# Fitting an antibody to a hydrophobic, positively charged site on TusA

This site on the sulfurtransferase TusA posed a problem of mixed chemistry. Nonpolar side chains from helices and a loop lay beside a cluster of lysines and arginines, so a binder had to cover a greasy surface while leaving the nearby charges either paired or in water.

Target sequence: MCALTDQAEVYQIDAVGLVCPLPVLRFKKRTQGLPSGTRVEFLADDVSGRRDLQALCEITGHRIESVHEEDNGVIRYRICLA

Starting antibody Fv: VH: QVQLQESGPGLVKPSETLSLTCTVSGFSVDDEVLHWVRQAPGKGLEWLGVILLFGKTVYNTPFTSRLTISVDTSKNQFSLKLSSVTAADTAVYYCARLEEDGNFHWGQGTLVTVSS VL: EIVLTQSPDFQSVTPKEKVTITCRASQSIRSYLHWYQQKPDQSPKLLIKHASTLMSGIPSRFSGSGSGTDFTLTINSLEAEDAATYYCQQLLNTPSTFGQGTKLEIK

The predicted pose of the binder on its target:
């Protein structure tokens, strides 16, 4: 969980329709330079990339706070940036 | 102003190792998904392999015993080695960067001829 | 490995005519197929990504369609500058593969 207080503002990254390695590549590119503690909502519909996202977060210190699969197949990740 | 520049020998003898480098400017090789593709004269495009985020490599099946793809972060270079070459390995070799939209940003290509 | 087979290998075409090039995949690739144009001594140029999405700067006479295993590139009203070799590529799975190419020439 982010150490910051719960904020209404969430930085959204839409990777729906992309397949490995593109969703994680997009996440990496768009989160470079964002402040520590930024909350990110990452959307993807390619389940095969989950392990790569987890690996990226372990290396960077980003924390996956939640993973929700919606009825339409979209996976919504909430991630707190280190 | 992202640029990819392939370099290496124009001529390699059969049975030897073909070595190419791709010098990259405008981004760090650590942060990218980078591919090698080749094209023999008069023939189609042939995907060789990729280095993914975190250094994982995947090679096209016919090349798994002969191909090595690597990065040198100190020189910001991306490299290919292909061992035991024959005339069938004569081709233009391209390096390519995978963009976040799924497009390849291609280098200009370099011709390597395998001949005695 | 997913094999892509293009048809035809070669076609000679009169300007202003419609051209259709097909790409068949050995197994479903959903819509993860790209079309490239390559002119002599040039790197491949992406025309269409994901079967049907036209890249910025590509003339609207180019279109793509299909899903699953059967895909089509269409050039409506061929121009002289469209003489080139065209390749399909799948990027659904690694290893990525290319079709063998279709060469278009002007009559």
């Amino acid at each position: 969980m982010c150490a910051l207080t719960d904020q209404a503002e969430v930085y959204q990254i839409d990777a729906v329709g992309l397949v490995c390695p593109l969703p994680v590549l997009r996440f990496k590119k768009r989160t470079q330079g964002l402040p520590s503690g930024t909350r990110v909502e990452f959307l993807a519909d390619d389940v095969s990339g989950r392990r790569d996202l987890q690996a990226l977060c372990e290396i960077t210190g980003h924390r996956i706070e939640s993973v929700h699969e919606e009825d339409n197949g979209v996976i919504r990740y909430r991630i707190c940036l280190a | 102003q992202v640029q990819l520049q392939e370099s290496g020998p124009g001529l390699v003898k059969p049975s030897e190792t073909l070595s190419l480098t791709c010098t990259v400017s405008g981004f760090s090789v650590d942060d990218e998904v980078l591919h090698w593709v080749r094209q023999a004269p008069g023939k189609g495009l042939e995907w060789l392999g990729v280095i993914l985020l975190f250094g994982k490599t995947v090679y096209n099946t016919p090349f798994t015993s002969r191909l090595t793809i690597s990065v040198d972060t100190s020189k910001n270079q991306f490299s290919l080695k292909l061992s035991s070459v024959t005339a069938a390995d004569t081709a233009v070799y391209y390096c390519a960067r995978l963009e976040e939209d799924g497009n390849f940003h291609w280098g200009q290509g370099t011709l390597v001829t395998v001949s005695s | 490995e997913i094999v892509l087979t293009q048809s035809p290998d070669f076609q000679s075409v009169t300007p202003k005519e419609k051209v259709t090039i097909t790409c068949r995949a050995s197994q479903s690739i959903r819509s993860y197929l790209h079309w490239y144009q390559q002119k002599p001594d040039q790197s491949p140029k992406l025309l269409i990504k994901h079967a049907s999405t036209l890249m910025s700067g590509i003339p609207s006479r180019f279109s793509g369609s299909g899903s699953g295993t059967d895909f089509t590139l269409t050039i409506n009203s061929l121009e002289a500058e469209d003489a080139a070799t065209y390749y399909c590529q799948q990027l659904l799975n690694t290893p990525s593969t290319f079709g063998q190419g279709t060469k278009l020439e002007i009559k």

Binder residues are marked HC (heavy chain) or LC (light chain), and all others belong to the target. Numbering runs sequentially along each chain and follows no antibody scheme. Each mutant was built on and compared with the template, meaning the best design up to that point. All structures and binding changes were computed predictions, and none was checked by experiment.

## 1. HC L52I

The replacement HC L52I, in CDR-H2, was predicted to destabilize the complex strongly. The leucine had rested against target P21, whereas the mutant could not be placed reliably on the target. Isoleucine is the same size as leucine but branches closer to the backbone, so shape may have been the difficulty.

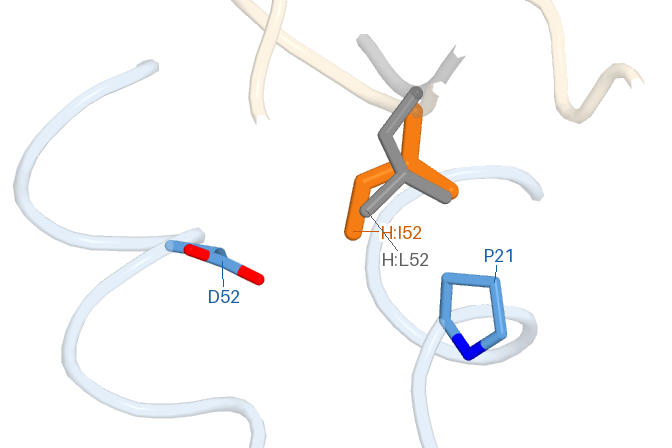
HC L52I near target P21 and D52, with the old side chain in gray, the new one in orange and target residues in blue. These views use one predicted model apiece and draw its polar contacts as dashes; a bond that most other predictions lack is treated as absent in the text.

## 2. HC E32D and LC R30W

Combining HC E32D with LC R30W had a strongly negative predicted effect. HC E32 had formed a salt bridge with target K29, and LC R30 had only grazed target V19. No dependable binding geometry emerged, leaving it unclear whether the shorter acid, the bulky tryptophan or both were responsible.

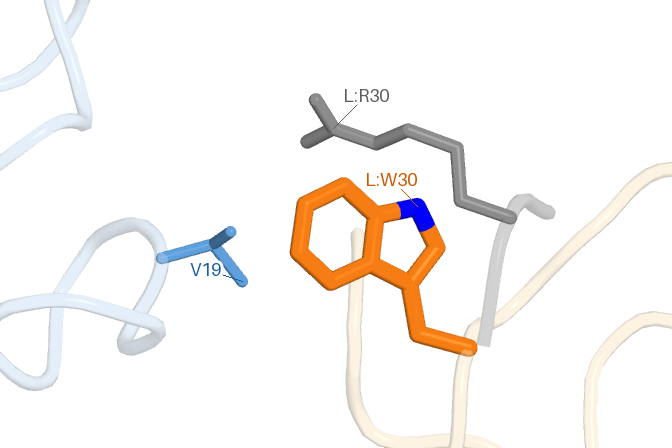
LC R30W beside target V19.

## 3. HC L53I and LC L92H

HC L53I together with LC L92H was predicted to destabilize the complex severely. HC L53 had nestled against V24, L25 and K28 on a target helix, while LC L92 had lain at the edge of target V19. A change in branching could have disturbed the fit to the helix, but the modelled complex was too uncertain to show this, and the histidine may also have contributed.

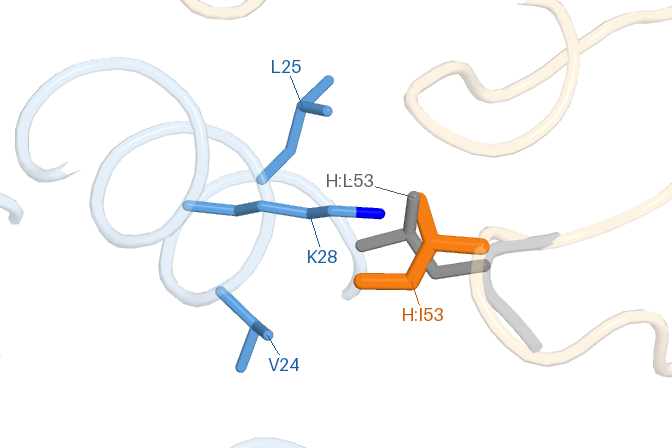
HC L53I with target V24, L25 and K28.

## 4. HC E100Y

For HC E100Y, in CDR-H3, the predicted effect was large and negative. The glutamate had lain along target R26 and made salt bridges with target R26 and R30. The mutant yielded no trustworthy arrangement, plausibly because a bulky, neutral ring could not balance the arginines' charge. The starting design remained the template.

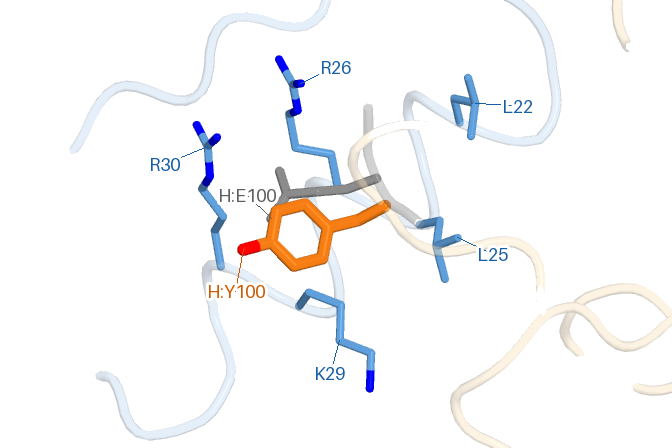
HC E100Y among target L22, L25, R26, K29 and R30.

## 5. HC F54L and HC G102A

The pair HC F54L and HC G102A was predicted to stabilize the complex, and this mutant became the template. Leucine at HC 54 kept the contacts that phenylalanine had made with target A55, L56 and I59. Alanine at HC 102 settled against target L22, which glycine had scarcely reached, while HC V33 lost contact with target P21.

An added methyl group can fill a small nonpolar gap and also restrain a flexible loop. That was a reasonable explanation, although neither replacement was tested alone.

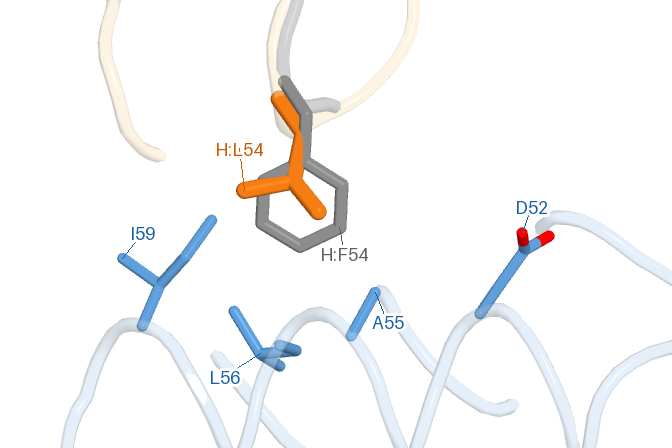
HC F54L facing target D52, A55, L56 and I59.

## 6. HC L53S

HC L53S was predicted to destabilize the complex greatly. Leucine had covered target V24, L25 and K28, and with serine no binding mode could be assigned with confidence. This single replacement suggested that a small polar group was a poor substitute for nonpolar bulk against this helix.

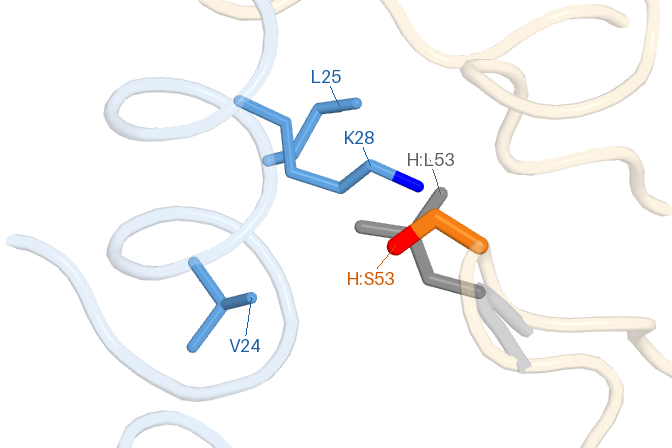
HC L53S next to target V24, L25 and K28.

## 7. HC L53I and HC L98F

The predicted effect of HC L53I with HC L98F was strongly negative. Isoleucine at HC 53 still met target V24, L25 and K28. Phenylalanine at HC 98 retained target P21 and L22 but lost the leucine's contact with L25.

Elsewhere, HC A102 left target L22, LC R30 lost a hydrogen bond to the target G17 backbone, and HC L54 traded target I59 for D52. New contacts of HC V33 with target P21 and LC Y32 with target V19 did not make up the difference. The larger ring may have shifted the interface, but its effect could not be separated from the isoleucine's.

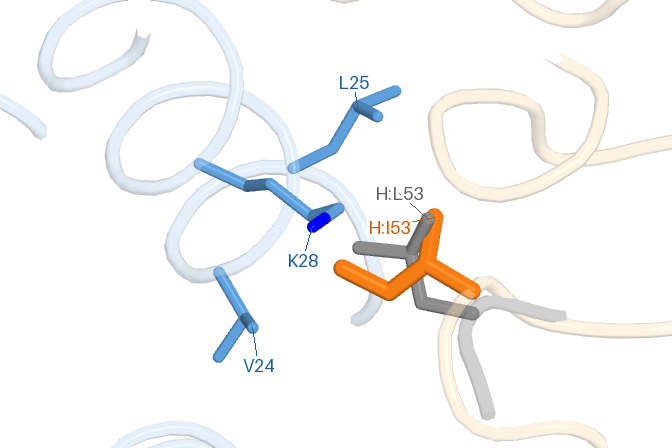
HC L53I alongside target V24, L25 and K28.

## 8. HC E100D

HC E100D was predicted to leave stability essentially unchanged and was not adopted. Aspartate preserved the salt bridges to target R26 and R30 and still lay against R26. It also touched target L25 and made a backbone hydrogen bond with R26, without a net gain. Either length of acid appeared acceptable.

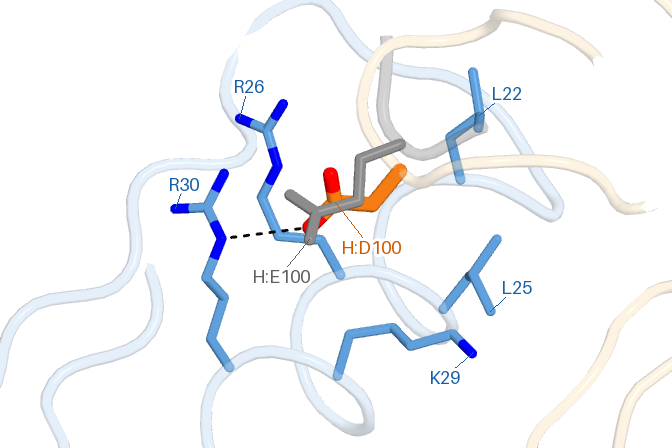
HC E100D with target L22, L25, R26, K29 and R30.

## 9. HC E100Q

HC E100Q had a large negative predicted effect. The salt bridges disappeared, and glutamine merely skimmed target L22, L25, R26, K29 and R30. Glutamine resembles glutamate in shape but is neutral. Taken with the tyrosine and aspartate mutants, this pointed to negative charge as the important property at HC 100 in this template.

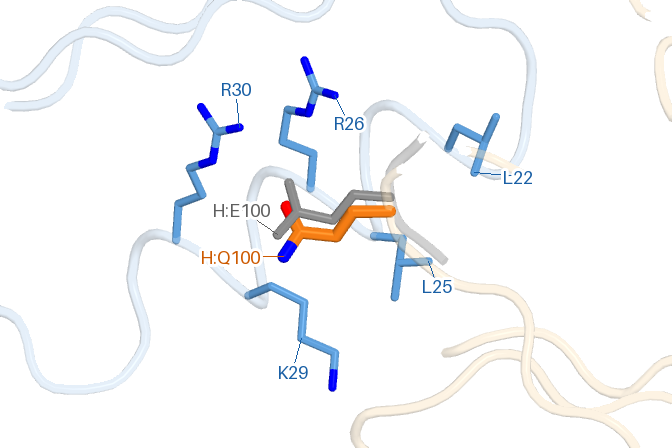
HC E100Q near target L22, L25, R26, K29 and R30.

## 10. HC E99D

HC E99D was predicted to stabilize the complex and was carried forward. Both the old and the new side chain made only marginal contact with target L22 and L25, but their neighbours changed roles. HC D101 took over the salt bridges to target R26 and R30 from HC E100, which gained contact with target L25. LC R30 lost its hydrogen bond to the target G17 backbone.

The benefit was probably indirect, with the shorter side chain letting CDR-H3 present its other acids more favorably.

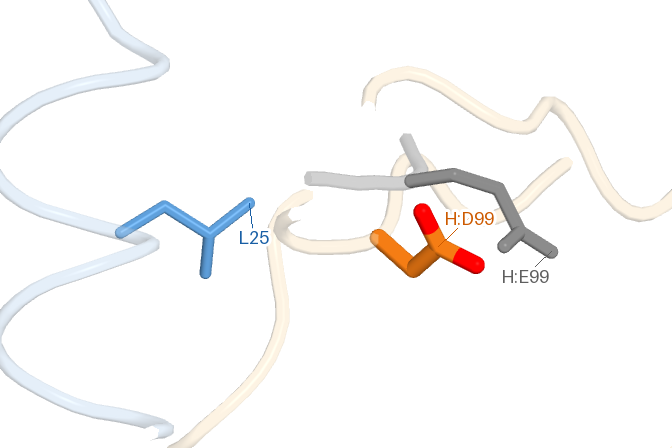
HC E99D and target L25.

## 11. HC L52M

The predicted effect of HC L52M was neutral, so the template kept leucine. Methionine maintained the contact with target P21 and extended to C20, and LC R30 regained its hydrogen bond to the target G17 backbone. A flexible, unbranched chain seemed to fit where isoleucine had not, though the added contacts brought no clear advantage.

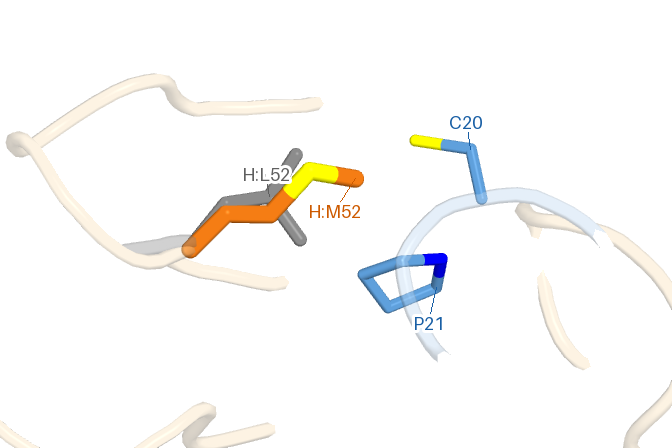
HC L52M beside target C20 and P21.

## 12. HC L52I and HC L54H

Together, HC L52I and HC L54H were predicted to destabilize the complex strongly. Isoleucine still touched target P21, but histidine held only target I59, giving up A55 and L56. HC L53 also parted from target K28, HC A102 from target L22, and LC Y32 from target L18.

A polar ring may have suited the nonpolar patch poorly. However, HC L52I alone had been very unfavorable in the starting design, so histidine could not be singled out.

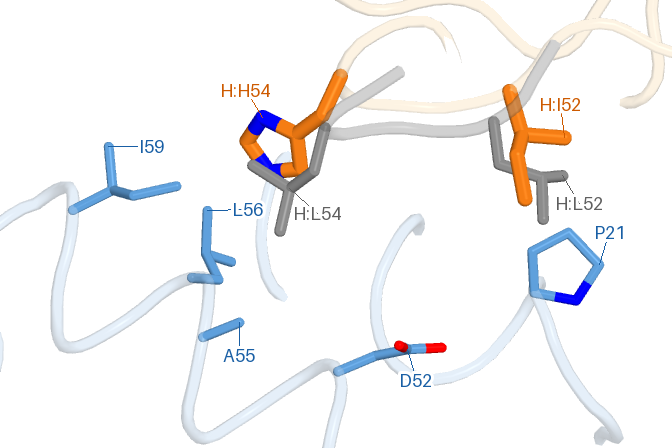
HC L54H and HC L52I with target P21, D52, A55, L56 and I59.

## 13. HC L53D and HC D101I

The mutant carrying HC L53D and HC D101I showed a strongly negative predicted effect. In the template, HC L53 had leaned on target V24, L25 and K28, and HC D101 had paired with target R26 and R30. The new contacts could not be modelled reliably. Placing a charge against nonpolar residues and removing the arginines' partner were both plausible costs.

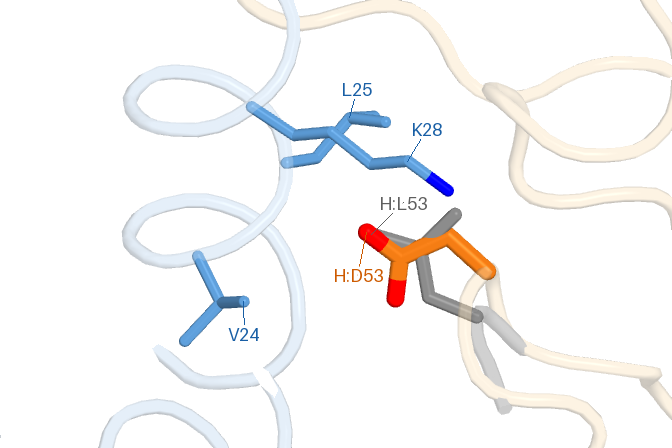
HC L53D facing target V24, L25 and K28.

## 14. HC V33F and LC R30H

HC V33F with LC R30H was predicted to destabilize the complex severely. HC V33 had sat against target L25, while LC R30 had lightly brushed target G17. Phenylalanine may have been too large for the valine's space, but without a credible structure or separate mutants the cause stayed open.

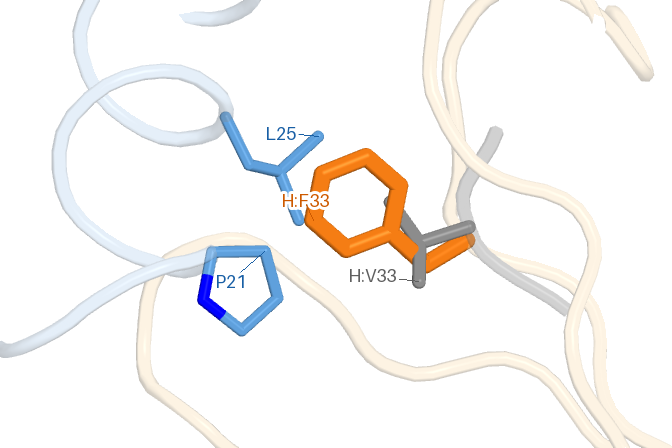
HC V33F near target P21 and L25.

## 15. HC L54I and LC Y32G

For HC L54I with LC Y32G, the predicted effect was negative, and the template was retained. Isoleucine kept target A55, L56 and I59 and added D52, whereas glycine lost the tyrosine's contact with target L18. HC E100 recovered salt bridges to target R26 and R30 but gave up contacts with L25 and K29 and its backbone hydrogen bond to R26. Uncovering target L18 was one possible cost, though the pairing prevented a firm assignment.

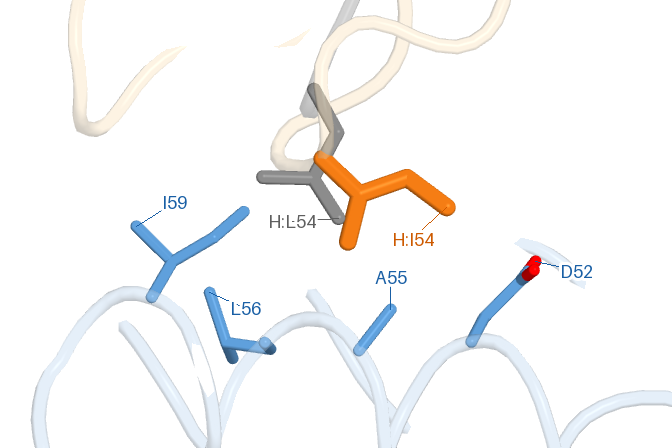
HC L54I among target D52, A55, L56 and I59.

## 16. HC V29I and LC L91S

HC V29I combined with LC L91S was predicted to stabilize the complex, and both entered the template. Neither original residue had made lasting contact with the target. The isoleucine made none either, and the serine only just reached target L22. LC L92 gained contact with target L18, while HC L54 lost target L56 and I59 and HC L98 lost target P21.

These contacts did not explain the improvement, which may have arisen from altered loop packing within the antibody.

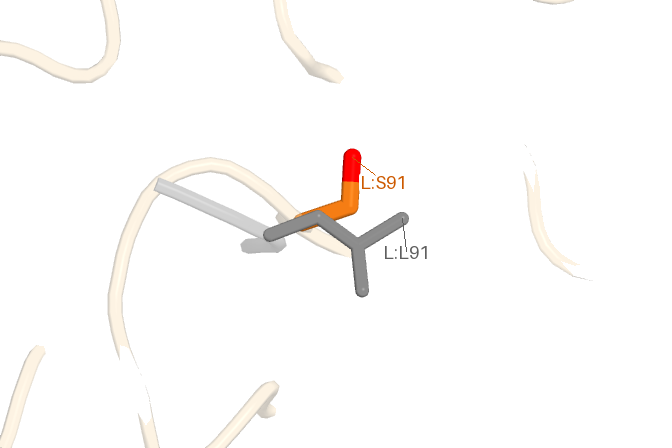
LC L91S, with no target residue near enough to be drawn.

## 17. HC L98E and LC N93Q

HC L98E and LC N93Q together had a large negative predicted effect. Leucine had fitted against target L22 and L25, but glutamate made only glancing contact with these and P21. Glutamine at LC 93 engaged target V19 more fully than asparagine had, and LC L92 lost target L18. The likeliest cost was a charged group facing nonpolar residues, although it was not tested alone.

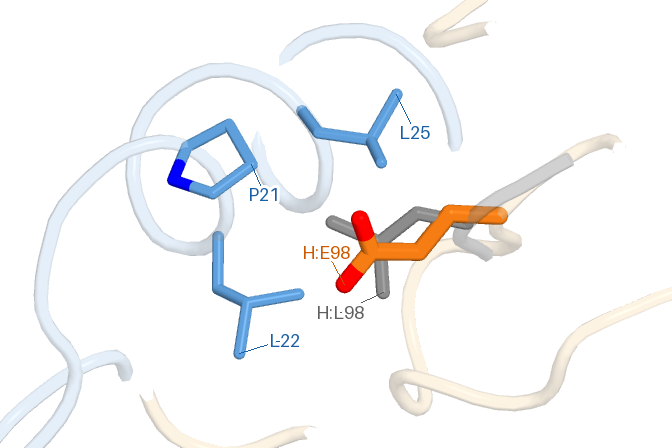
HC L98E with target P21, L22 and L25.

## 18. HC F27L and HC D30E

HC F27L with HC D30E was predicted to make no appreciable difference, and neither was kept. Before and after, HC 27 lay at the fringe of target K29 and HC 30 at the fringe of target K28. Conservative replacements at such peripheral positions apparently mattered little.

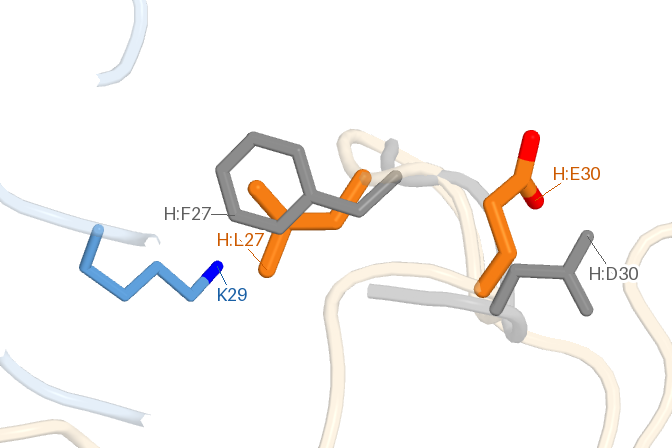
HC F27L and HC D30E near target K29.

## The resulting design and its lessons

The best design overall was mutant 16, which carried HC V29I, HC F54L, HC E99D, HC G102A and LC L91S. Its complex was predicted to be far more stable than the starting one, and its interface was modelled with confidence.

Final sequence: VH: QVQLQESGPGLVKPSETLSLTCTVSGFSIDDEVLHWVRQAPGKGLEWLGVILLLGKTVYNTPFTSRLTISVDTSKNQFSLKLSSVTAADTAVYYCARLDEDANFHWGQGTLVTVSS VL: EIVLTQSPDFQSVTPKEKVTITCRASQSIRSYLHWYQQKPDQSPKLLIKHASTLMSGIPSRFSGSGSGTDFTLTINSLEAEDAATYYCQQSLNTPSTFGQGTKLEIK

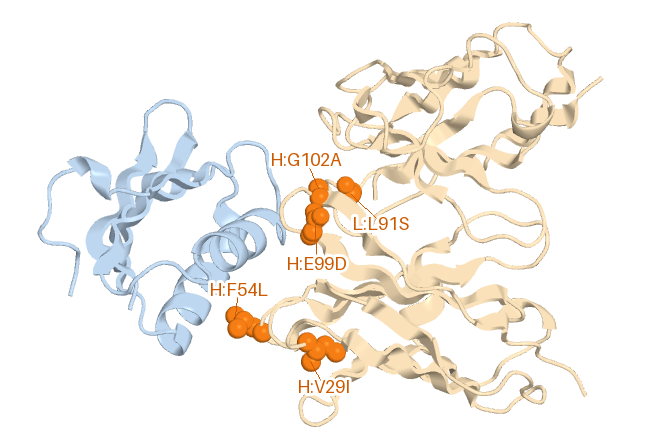
The whole final complex, with the target in pale blue, the binder in pale orange and side chains that differ from the start as orange spheres.

The predictions favored a core of modestly sized aliphatic side chains. HC L53 and HC L98, supported by HC V33, HC L52 and HC A102, covered target P21, L22, V24 and L25, while HC L54 met target A55. LC Y32 and LC L92 covered the target loop at L18 and V19, and LC R30 hydrogen bonded to its backbone at V16 and G17.

Around that core, they favored acids facing the target's basic residues: HC D31 at target K28, HC E32 at target K29, and a CDR-H3 acid at target R26 and R30, supplied first by HC E100 and finally by HC D101. Positions with little direct contact, such as HC 99, could also improve predicted binding.

Single replacements argued against isoleucine at HC 52, serine at HC 53 and neutralizing the acid paired with the arginines. Double replacements cautioned, less certainly, against aromatic bulk at HC 33 or HC 98, charge at HC 53 or HC 98, and removal of the LC Y32 ring. Overall, the predictions favored well-fitting nonpolar side chains over the hydrophobic surface, with negative charge placed where a target lysine or arginine could meet it.